# Mutating an antibody Fv against Peptidase M4

The target is a Burkholderiales protein annotated as Peptidase M4, and the sequence here may be one domain of it.

Target sequence: MKILRLLLMSVLLASAAGGLRADDDDQHDRARAAMAAGQIKPLGEILYQVEQRYMGRVVKTELERDNEIWIYELKLLPPNGRVYKLKINAQTGRIIGSKGQVQEKR

Starting Fv: VH: QVQLVQSGAEVKKPGASVKVSCKASGYLSKKDTINWVRQAPGQGLEWMGDILMDAGVTQYDKKFQGRVTMTRDTSISTAYMELSRLRSDDTAVYYCARLNESSPYSVGFDVWGQGTTVTVSS VL: DIQMTQSPSFLSASVGDRVTITCRASQGIGKYLAWYQQKPEKAPKRLIYAASKLASGVPSRFSGSGSGTEFTLTISSLQPEDFATYYCQQLRSTTFTFGQGTKLEIK

Computed backbone of the complex, before any changes:
């Protein structure tokens, strides 16, 4: 069973001792509220879609807010070891940015 | 104000390829995608895929995966859609349309090109 | 894939009538729905986004409602220029799906 919460946002847990932890906790709560309101797609849905189309395992996830847009940032580790990132609009599932060499299956 | 202007009509034989251009006038944001939608005569709208104009990342509908290639040239603010191995049922008007990701809900396609008629016949 | 089904496929009405077109999604799409108007030989024009938000420059006689799987487009008082085909579109998934369209004729 996929954990619905932003548990894969381990960055929030890793920053528990940091000075920005309160902002990260608020972002988690706001993301949860946004998901309950139907504003953003569950992380599990995004991961499934991404792993169908792109090479590599998702090894890190972050949920960011840019202006009024929720963004999943995913770090992918493909077999050749050349990590890359995808920025995904959490409301639509569409890719809105990337870093590194994007490696599409097929 | 953004406007999308497409290349002119094309007539092709089965088995050929077609490449349609879509030039944006005005400013495109970093999150703007150009989406391609086709409409066969007397039929409804069919989404084919998109390209993120800034990064060049594409997404295709499975129906067109393997036959469609979407590219862009940022220096002239132009997106391209190429459809290969054409069949007679690819005869359609091909539209480009902008999606701007600026709200917690999708805003839909706010700007459309005028359409490009592609006819595939023997 | 999320299928979008519009009802009715064809509608005839008189100037001044209240017209309602419905759109049903095969699974929940929240408010990720847009409505378009298309006149013959023209590109579609966005009317409604986010299920209920009126696009800039669209007359206030147009309205949208719904969430989840059931959505409506309403024209409160039909005008002669409203003769067109209307499409809904889901934007919940990475594959955007249009309804089959509703052709509206003015009597």
């Amino acid at each position: 069973m996929k954990i619905l919460r932003l548990l894969l946002m381990s960055v929030l847990l890793a920053s528990a001792a940091g000075g920005l932890r309160a902002d990260d906790d608020d972002q988690h709560d706001r993301a949860r509220a946004a998901m309950a309101a139907g504003q953003i797609k569950p992380l599990g849905e995004i991961l499934y879609q991404v792993e169908q189309r792109y090479m590599g395992r998702v090894v890190k996830t972050e949920l960011e807010r840019d202006n009024e847009i929720w963004i999943y940032e995913l770090k992918l580790l493909p077999p050749n070891g050349r990590v890359y990132k995808l920025k995904i609009n959490a409301q639509t599932g569409r890719i809105i940015g990337s870093k590194g060499q994007v490696q599409e299956k097929r | 104000q953004v406007q999308l202007v497409q290349s002119g009509a094309e007539v092709k034989k089965p088995g050929a390829s077609v490449k349609v251009s879509c030039k944006a006038s005005g400013y495109l944001s970093k999150k703007d995608t150009i989406n391609w939608v086709r409409q066969a005569p007397g039929q409804g709208l069919e989404w084919m895929g998109d390209i993120l104009m800034d990064a060049g990342v594409t997404q295709y509908d499975k129906k067109f995966q393997g036959r469609v290639t979407m590219t862009r040239d940022t220096s002239i603010s132009t997106a391209y859609m190429e459809l290969s191995r054409l069949r007679s049922d690819d005869t359609a008007v091909y539209y480009c349309a902008r999606l701007n990701e600026s709200s917690p809900y999708s805003v839909g396609f706010d700007v459309w090109g005028q359409g490009t008629t592609v006819t595939v016949s023997s | 894939d999320i299928q979008m089904t519009q009802s009715p496929s064809f509608l005839s009405a008189s100037v001044g009538d209240r017209v309602t077109i419905t759109c049903r999604a095969s699974q929940g799409i929240g408010k990720y729905l847009a409505w378009y108007q298309q006149k013959p030989e023209k590109a579609p024009k966005r009317l409604i986004y986010a299920a209920s938000k009126l696009a800039s420059g669209v007359p206030s006689r147009f309205s949208g409602s719904g969430s989840g799987t059931e959505f409506t487009l309403t024209i409160s008082s039909l005008q002669p220029e409203d003769f067109a085909t209307y499409y809904c579109q889901q934007l919940r998934s990475t594959t955007f799906t249009f309804g089959q369209g509703t052709k509206l004729e003015i009597k």

The site includes the strands and loop running from target Asn89 to Ser98, the target segments Gly38 to Lys41 and Asp66 to Ile71, and a helix bearing target Arg53.

Antibody residues are marked heavy or light, and numbering is sequential along each chain. All structures and binding outcomes here come from computation, not from measurement. Each candidate is compared with the baseline, the best design so far, which at first is the starting Fv.

## Heavy E101Y / light R92K

What happens when CDR-H3 trades a glutamate for tyrosine and CDR-L3 an arginine for lysine?

Prediction: Computed binding goes down sharply. In the baseline, heavy Glu101 forms a salt bridge with target Arg94, hydrogen-bonds to target Asn89 and rests against target Ile96, while light Arg92 contacts target Lys41. The candidate cannot be placed reliably. Losing the carboxylate is a plausible cause, since lysine preserves the light-chain charge, but the mutations are not separated.

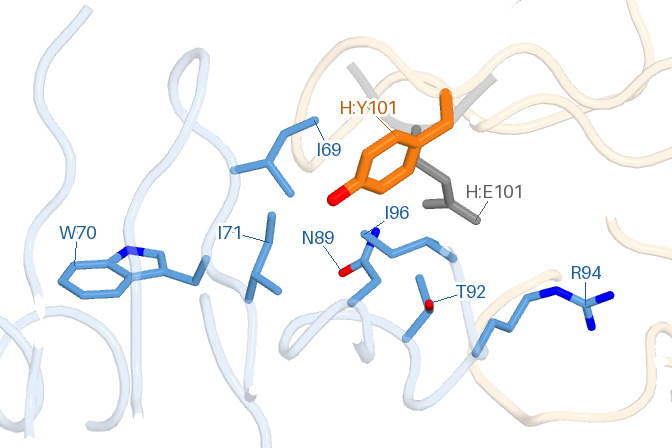
Heavy E101Y is shown near target Asn89, Arg94 and Ile96, with the old side chain gray, the new one orange and target residues blue. Here and below, any dashes link polar atoms that lie close in one sampled model; only those that persist from model to model count as bonds in the text.

## Heavy Q59W

How does tryptophan fare in place of this CDR-H2 glutamine?

Prediction: The mutation is predicted to be deleterious. Heavy Gln59 hydrogen-bonds to target Arg53 and lies against target Ile95. No dependable pose emerges with tryptophan, so it is only an inference that the rigid ring fits less well than a flexible amide.

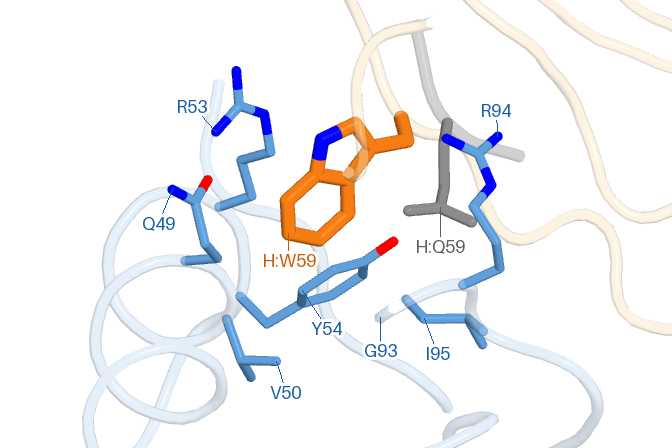
Heavy Q59W is drawn with target Arg53, Tyr54 and Ile95.

## Heavy Y105W

What does a larger aromatic ring do at this CDR-H3 position?

Prediction: Computed binding stays about level. Neither tyrosine nor tryptophan holds a lasting contact with the target, which probably explains the indifference. The baseline keeps heavy Tyr105.

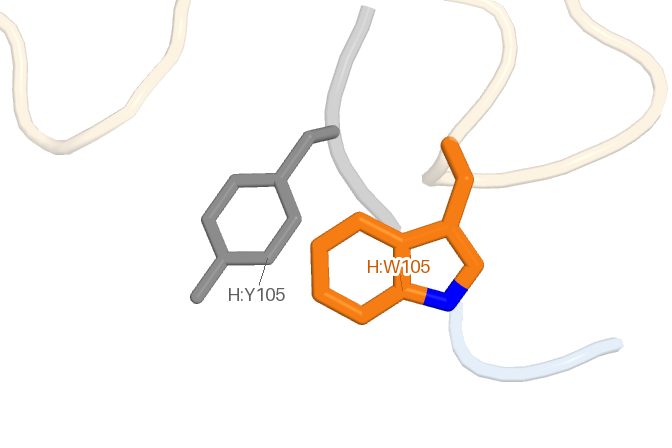
Heavy Y105W appears with the old binder laid onto the new pose and no target residue near enough to draw.

## Heavy E101R

What follows from reversing the charge at heavy position 101?

Prediction: The modelled interface deteriorates severely. Heavy Glu101 pairs with target Arg94, whereas the arginine variant finds no convincing pose. Replacing an attraction with two facing positive charges is the likely reason.

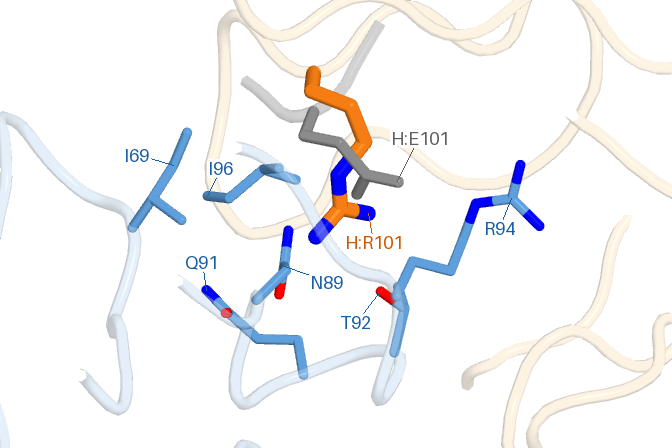
Heavy E101R is laid onto the earlier design's pose, beside target Asn89, Arg94 and Ile96.

## Heavy D50G/E101A

How does the Fv respond when two acids become small, uncharged residues?

Prediction: The pair is predicted to be strongly deleterious. Heavy Asp50 in CDR-H2 and heavy Glu101 both form salt bridges with target Arg94, and neither glycine nor alanine can do so. The candidate has no reliable pose, plausibly because the arginine loses both partners, though each mutation's share is unknown.

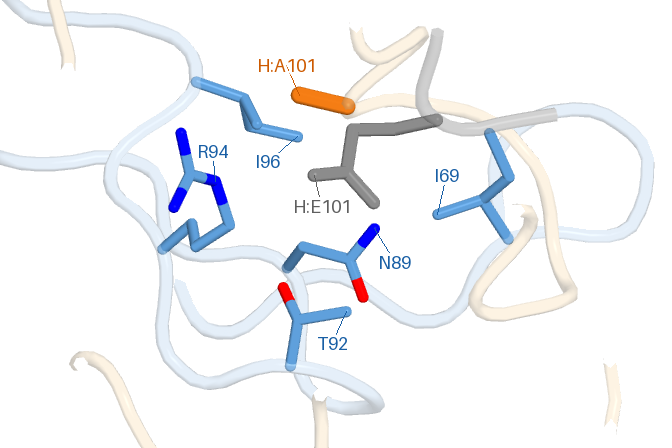
Heavy E101A is overlaid on the earlier design's pose, with target Asn89, Arg94 and Ile96.

## Light Y32M

What is the effect of exchanging this CDR-L1 tyrosine for methionine?

Prediction: The exchange is predicted to be neutral. Light Tyr32 hydrogen-bonds to the backbone of target Gln39 and Gln91 and leans on the latter. Methionine gives up those bonds but lies against target Gln91 and Thr92, suggesting that packing can suffice here. The starting Fv remains the baseline.

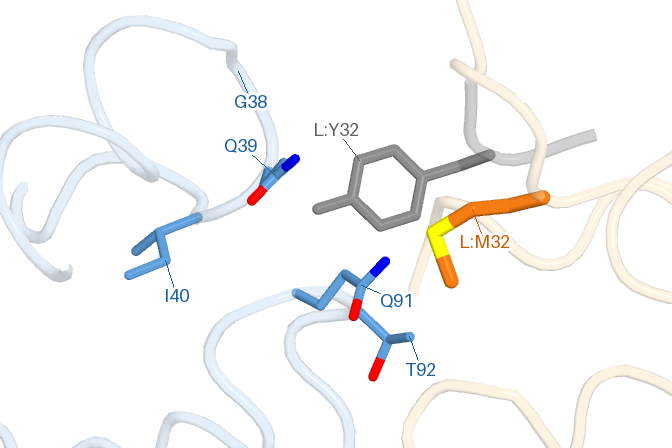
Light Y32M is shown with target Gln39, Gln91 and Thr92.

## Light F96L

How does leucine compare with phenylalanine at this CDR-L3 position?

Prediction: Computed binding goes up, and light F96L enters the baseline. Both side chains pack against target Arg94, so the contacts alone do not explain the gain. The smaller leucine may give the arginine more room while still offering a nonpolar surface.

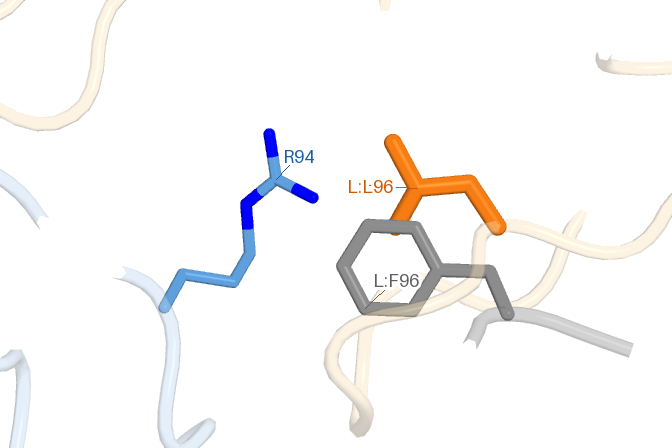
Light F96L is drawn beside target Arg94.

## Heavy E101N / light L96W

What comes of an amide in CDR-H3 together with tryptophan in CDR-L3?

Prediction: The modelled interface deteriorates greatly. Heavy Asn101 hydrogen-bonds to target Asn89 and Thr92 and still meets target Ile96, but the salt bridge to target Arg94 is gone. Light Trp96 touches that arginine, as leucine does. Nearby, light Arg92 trades its bonds to target Gly38 and Gln91 for contacts with target Lys41 and Glu45. Lost charge, added bulk or both could be responsible.

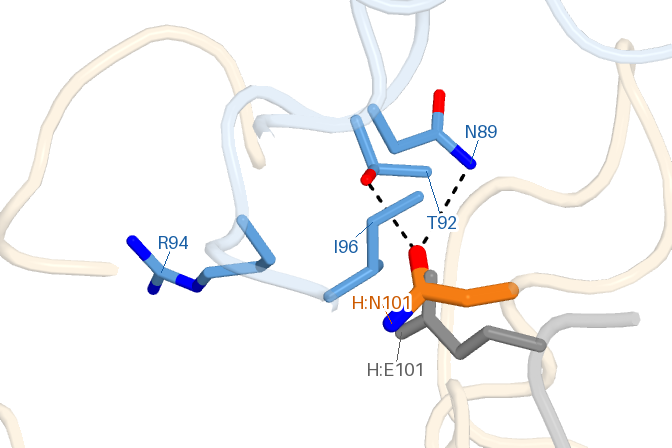
Heavy E101N appears among target Asn89, Thr92, Arg94 and Ile96.

## Light R92T

Light Arg92 sits near the similarly charged target Lys41, so what happens with threonine there?

Prediction: Computed binding goes down. The arginine hydrogen-bonds to the backbone of target Gly38 and Gln91, while threonine makes a bond through its own backbone to target Lys41. Heavy Glu101 also stops packing against target Arg94. The long side chain's reach seems to outweigh any repulsion it brings.

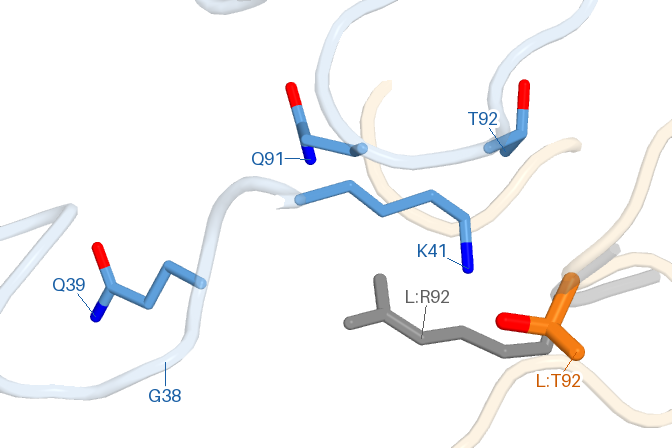
Light R92T is shown with target Gly38, Lys41 and Gln91.

## Heavy E101A

What does alanine at heavy position 101 do on its own?

Prediction: It is predicted to be highly deleterious. The glutamate's contacts with target Asn89, Arg94 and Ile96 disappear, and alanine makes no stable replacement. Heavy Asp50 is still present, so that acid apparently cannot cover for the loss.

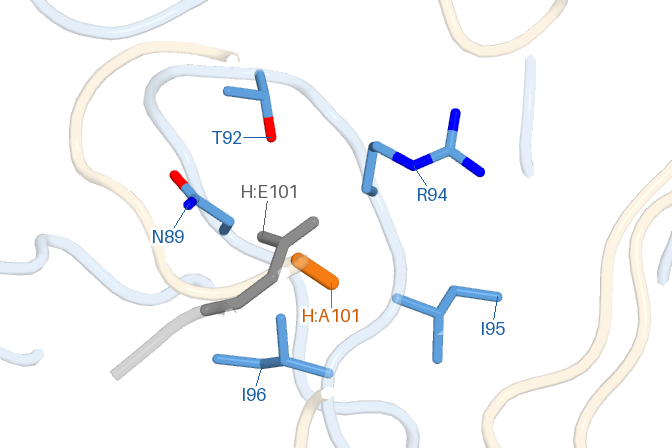
Heavy E101A is drawn with target Asn89, Arg94 and Ile96.

## Heavy S103T

How does an extra methyl group affect this CDR-H3 position?

Prediction: The modelled interface is essentially unchanged. Serine and threonine both only graze target Ile69, so the methyl probably has little to engage. Heavy Ser103 stays.

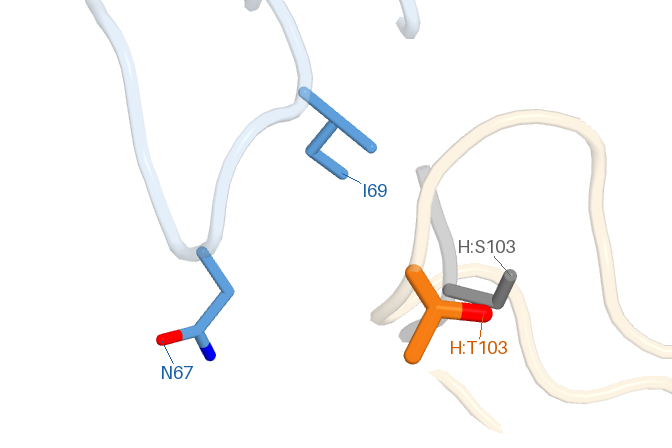
Heavy S103T appears near target Asn67 and Ile69.

## Heavy V57I / light G30N

What results from enlarging one residue in CDR-H2 and another in CDR-L1?

Prediction: The modelled interface improves, and both mutations join the baseline. Heavy Val57 contacts target Ile95 and Val102, while isoleucine keeps only the former. Light Asn30 brushes target Gly38, where glycine has no persistent contact.

Elsewhere, light Tyr32 gains packing against target Gln91. Target Arg94 gains backbone hydrogen bonds from light Leu91 and Ser93, but loses one from light Thr94, its salt bridge with heavy Asp50 and its packing with heavy Glu101. The benefit may lie in this rearrangement, and neither mutation can be credited alone.

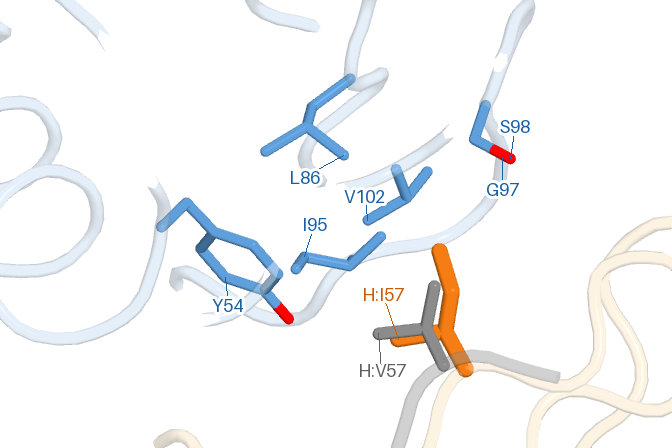
Heavy V57I is shown with target Tyr54, Ile95 and Val102.

## Light L91E

What happens when CDR-L3 places an acid beside target Arg94?

Prediction: Computed binding falls steeply. Light Leu91 hydrogen-bonds to target Arg94 through its backbone. Glutamate merely rests against the arginine, without a salt bridge, and the bond from light Ser93 is also lost. A likely cost is burying a charge that is poorly positioned to pair.

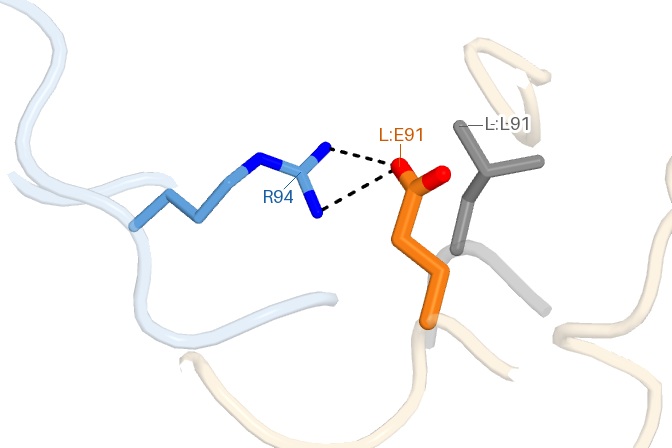
Light L91E is drawn next to target Arg94.

## Heavy S102R / light L96S

How does a candidate fare with arginine in CDR-H3 and serine in CDR-L3?

Prediction: The combination is predicted to be deleterious. Heavy Ser102 skims target Asn67 and Ile69, and arginine skims only the latter. Light Ser96 loses leucine's slight contact with target Arg94. New contacts, from heavy Leu99 to that arginine and from light Asn30 to target Gly38, do not appear to compensate. Either mutation could carry the penalty.

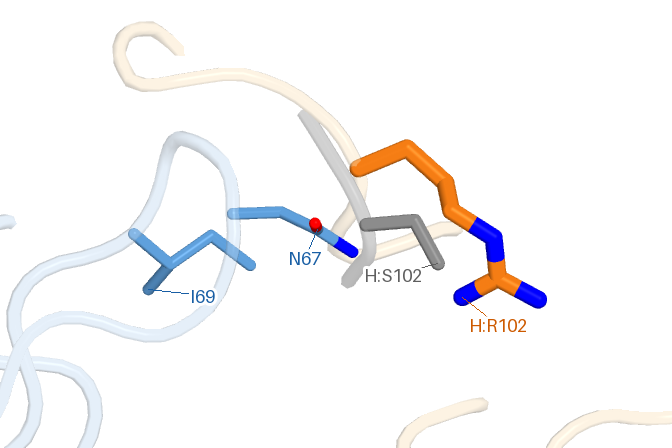
Heavy S102R appears beside target Asn67 and Ile69.

## Heavy S102G

What if heavy Ser102 loses its side chain altogether?

Prediction: The mutation is predicted to be neutral and is not kept. Glycine replaces serine's glancing contacts with a backbone hydrogen bond to target Asn67, and heavy Pro104 settles against target Ile69. Target Arg94 switches from light Leu91 and Ser93 back to heavy Asp50 and light Thr94. These exchanges may roughly cancel.

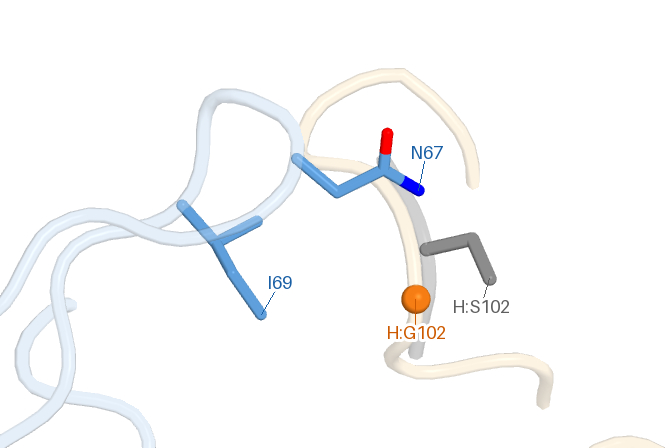
Heavy S102G is shown near target Asn67 and Ile69.

## Heavy L52T

How does threonine perform in place of this CDR-H2 leucine?

Prediction: Computed binding goes down by a wide margin. Both residues touch target Ile96, and target Arg94 changes partners much as it does with the neutral heavy S102G, so the contacts do not readily explain the drop. The shorter, more polar threonine probably covers the hydrophobic isoleucine less well.

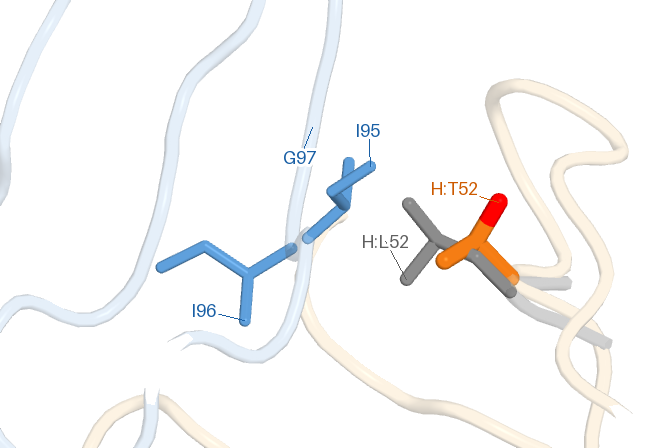
Heavy L52T is drawn with target Ile95, Ile96 and Gly97.

## Light N30L/L96W

What do leucine in CDR-L1 and tryptophan in CDR-L3 do together?

Prediction: The modelled interface deteriorates sharply. Light Leu30 lies against target Gln39, whereas asparagine just reaches target Gly38. Light Trp96 makes fuller contact than leucine with target Arg94, which again exchanges light Leu91 and Ser93 for heavy Asp50 and light Thr94. Both candidates carrying this tryptophan fare badly, which suggests crowding, although neither isolates it.

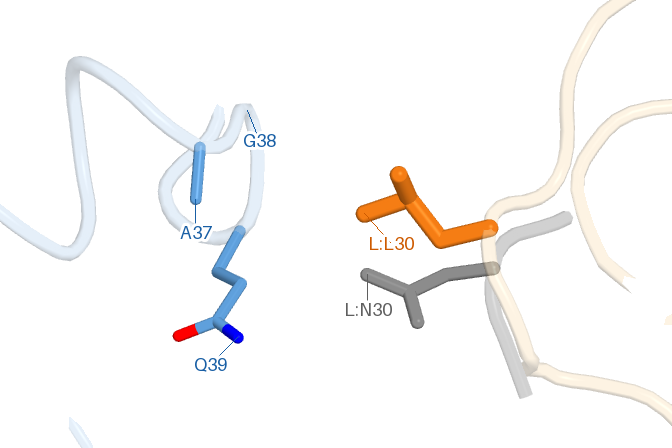
Light N30L appears with target Ala37, Gly38 and Gln39.

## Light T94V

What changes when a hydroxyl in CDR-L3 becomes a methyl?

Prediction: Computed binding holds roughly steady. Threonine and valine both sit against target Gly93 and Arg94, so their shared shape seems to matter more than the hydroxyl. The baseline retains light Thr94.

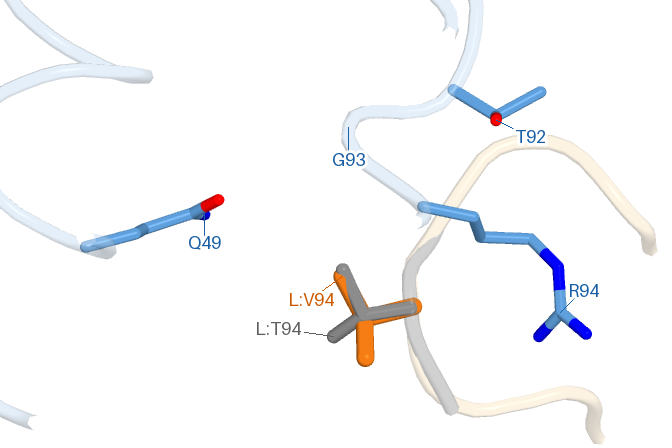
Light T94V is shown beside target Gly93 and Arg94.

## The resulting design

The best design overall carries heavy V57I and light G30N/F96L. Its computed binding is far better than that of the starting Fv, and its interface is predicted with moderate confidence.

Final Fv: VH: QVQLVQSGAEVKKPGASVKVSCKASGYLSKKDTINWVRQAPGQGLEWMGDILMDAGITQYDKKFQGRVTMTRDTSISTAYMELSRLRSDDTAVYYCARLNESSPYSVGFDVWGQGTTVTVSS VL: DIQMTQSPSFLSASVGDRVTITCRASQGINKYLAWYQQKPEKAPKRLIYAASKLASGVPSRFSGSGSGTEFTLTISSLQPEDFATYYCQQLRSTTLTFGQGTKLEIK

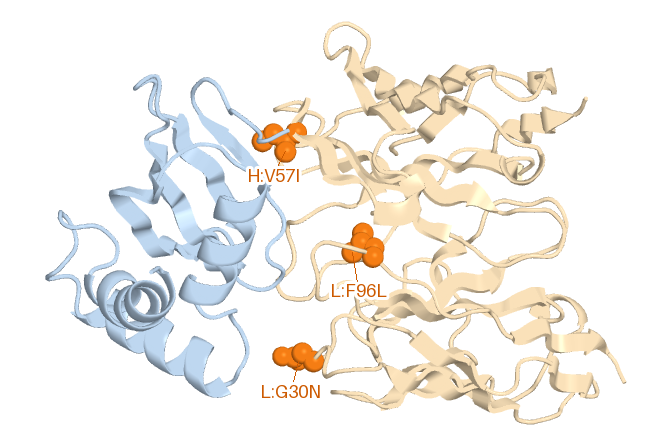
The whole final complex shows the target in pale blue, the binder in pale orange and the side chains that differ from the start as orange spheres.

## What this target wants from a binder

The predictions favor an interface built around target Arg94 and its hydrophobic neighbors, Ile95 and Ile96. The clearest preferences are glutamate at heavy 101, pairing with the arginine and bonding to target Asn89, and leucine at heavy 52, covering target Ile96.

Around these, they favor leucine over phenylalanine at light 96, leucine over glutamate at light 91, a far-reaching arginine at light 92 and glutamine over tryptophan at heavy 59. Heavy Ile57 and light Asn30 are favored as a pair. Heavy Lys31 makes a modelled salt bridge with target Asp66, though its importance is untested. Heavy 102, 103 and 105 and light 32 and 94 tolerate the single mutations tried.

The predictions argue against removing or reversing the charge at heavy 101, putting a small polar residue at heavy 52, adding an acid at light 91 and, less certainly, placing tryptophan or serine at light 96. Near target Arg94, a side chain's position and fit appear to matter alongside its charge.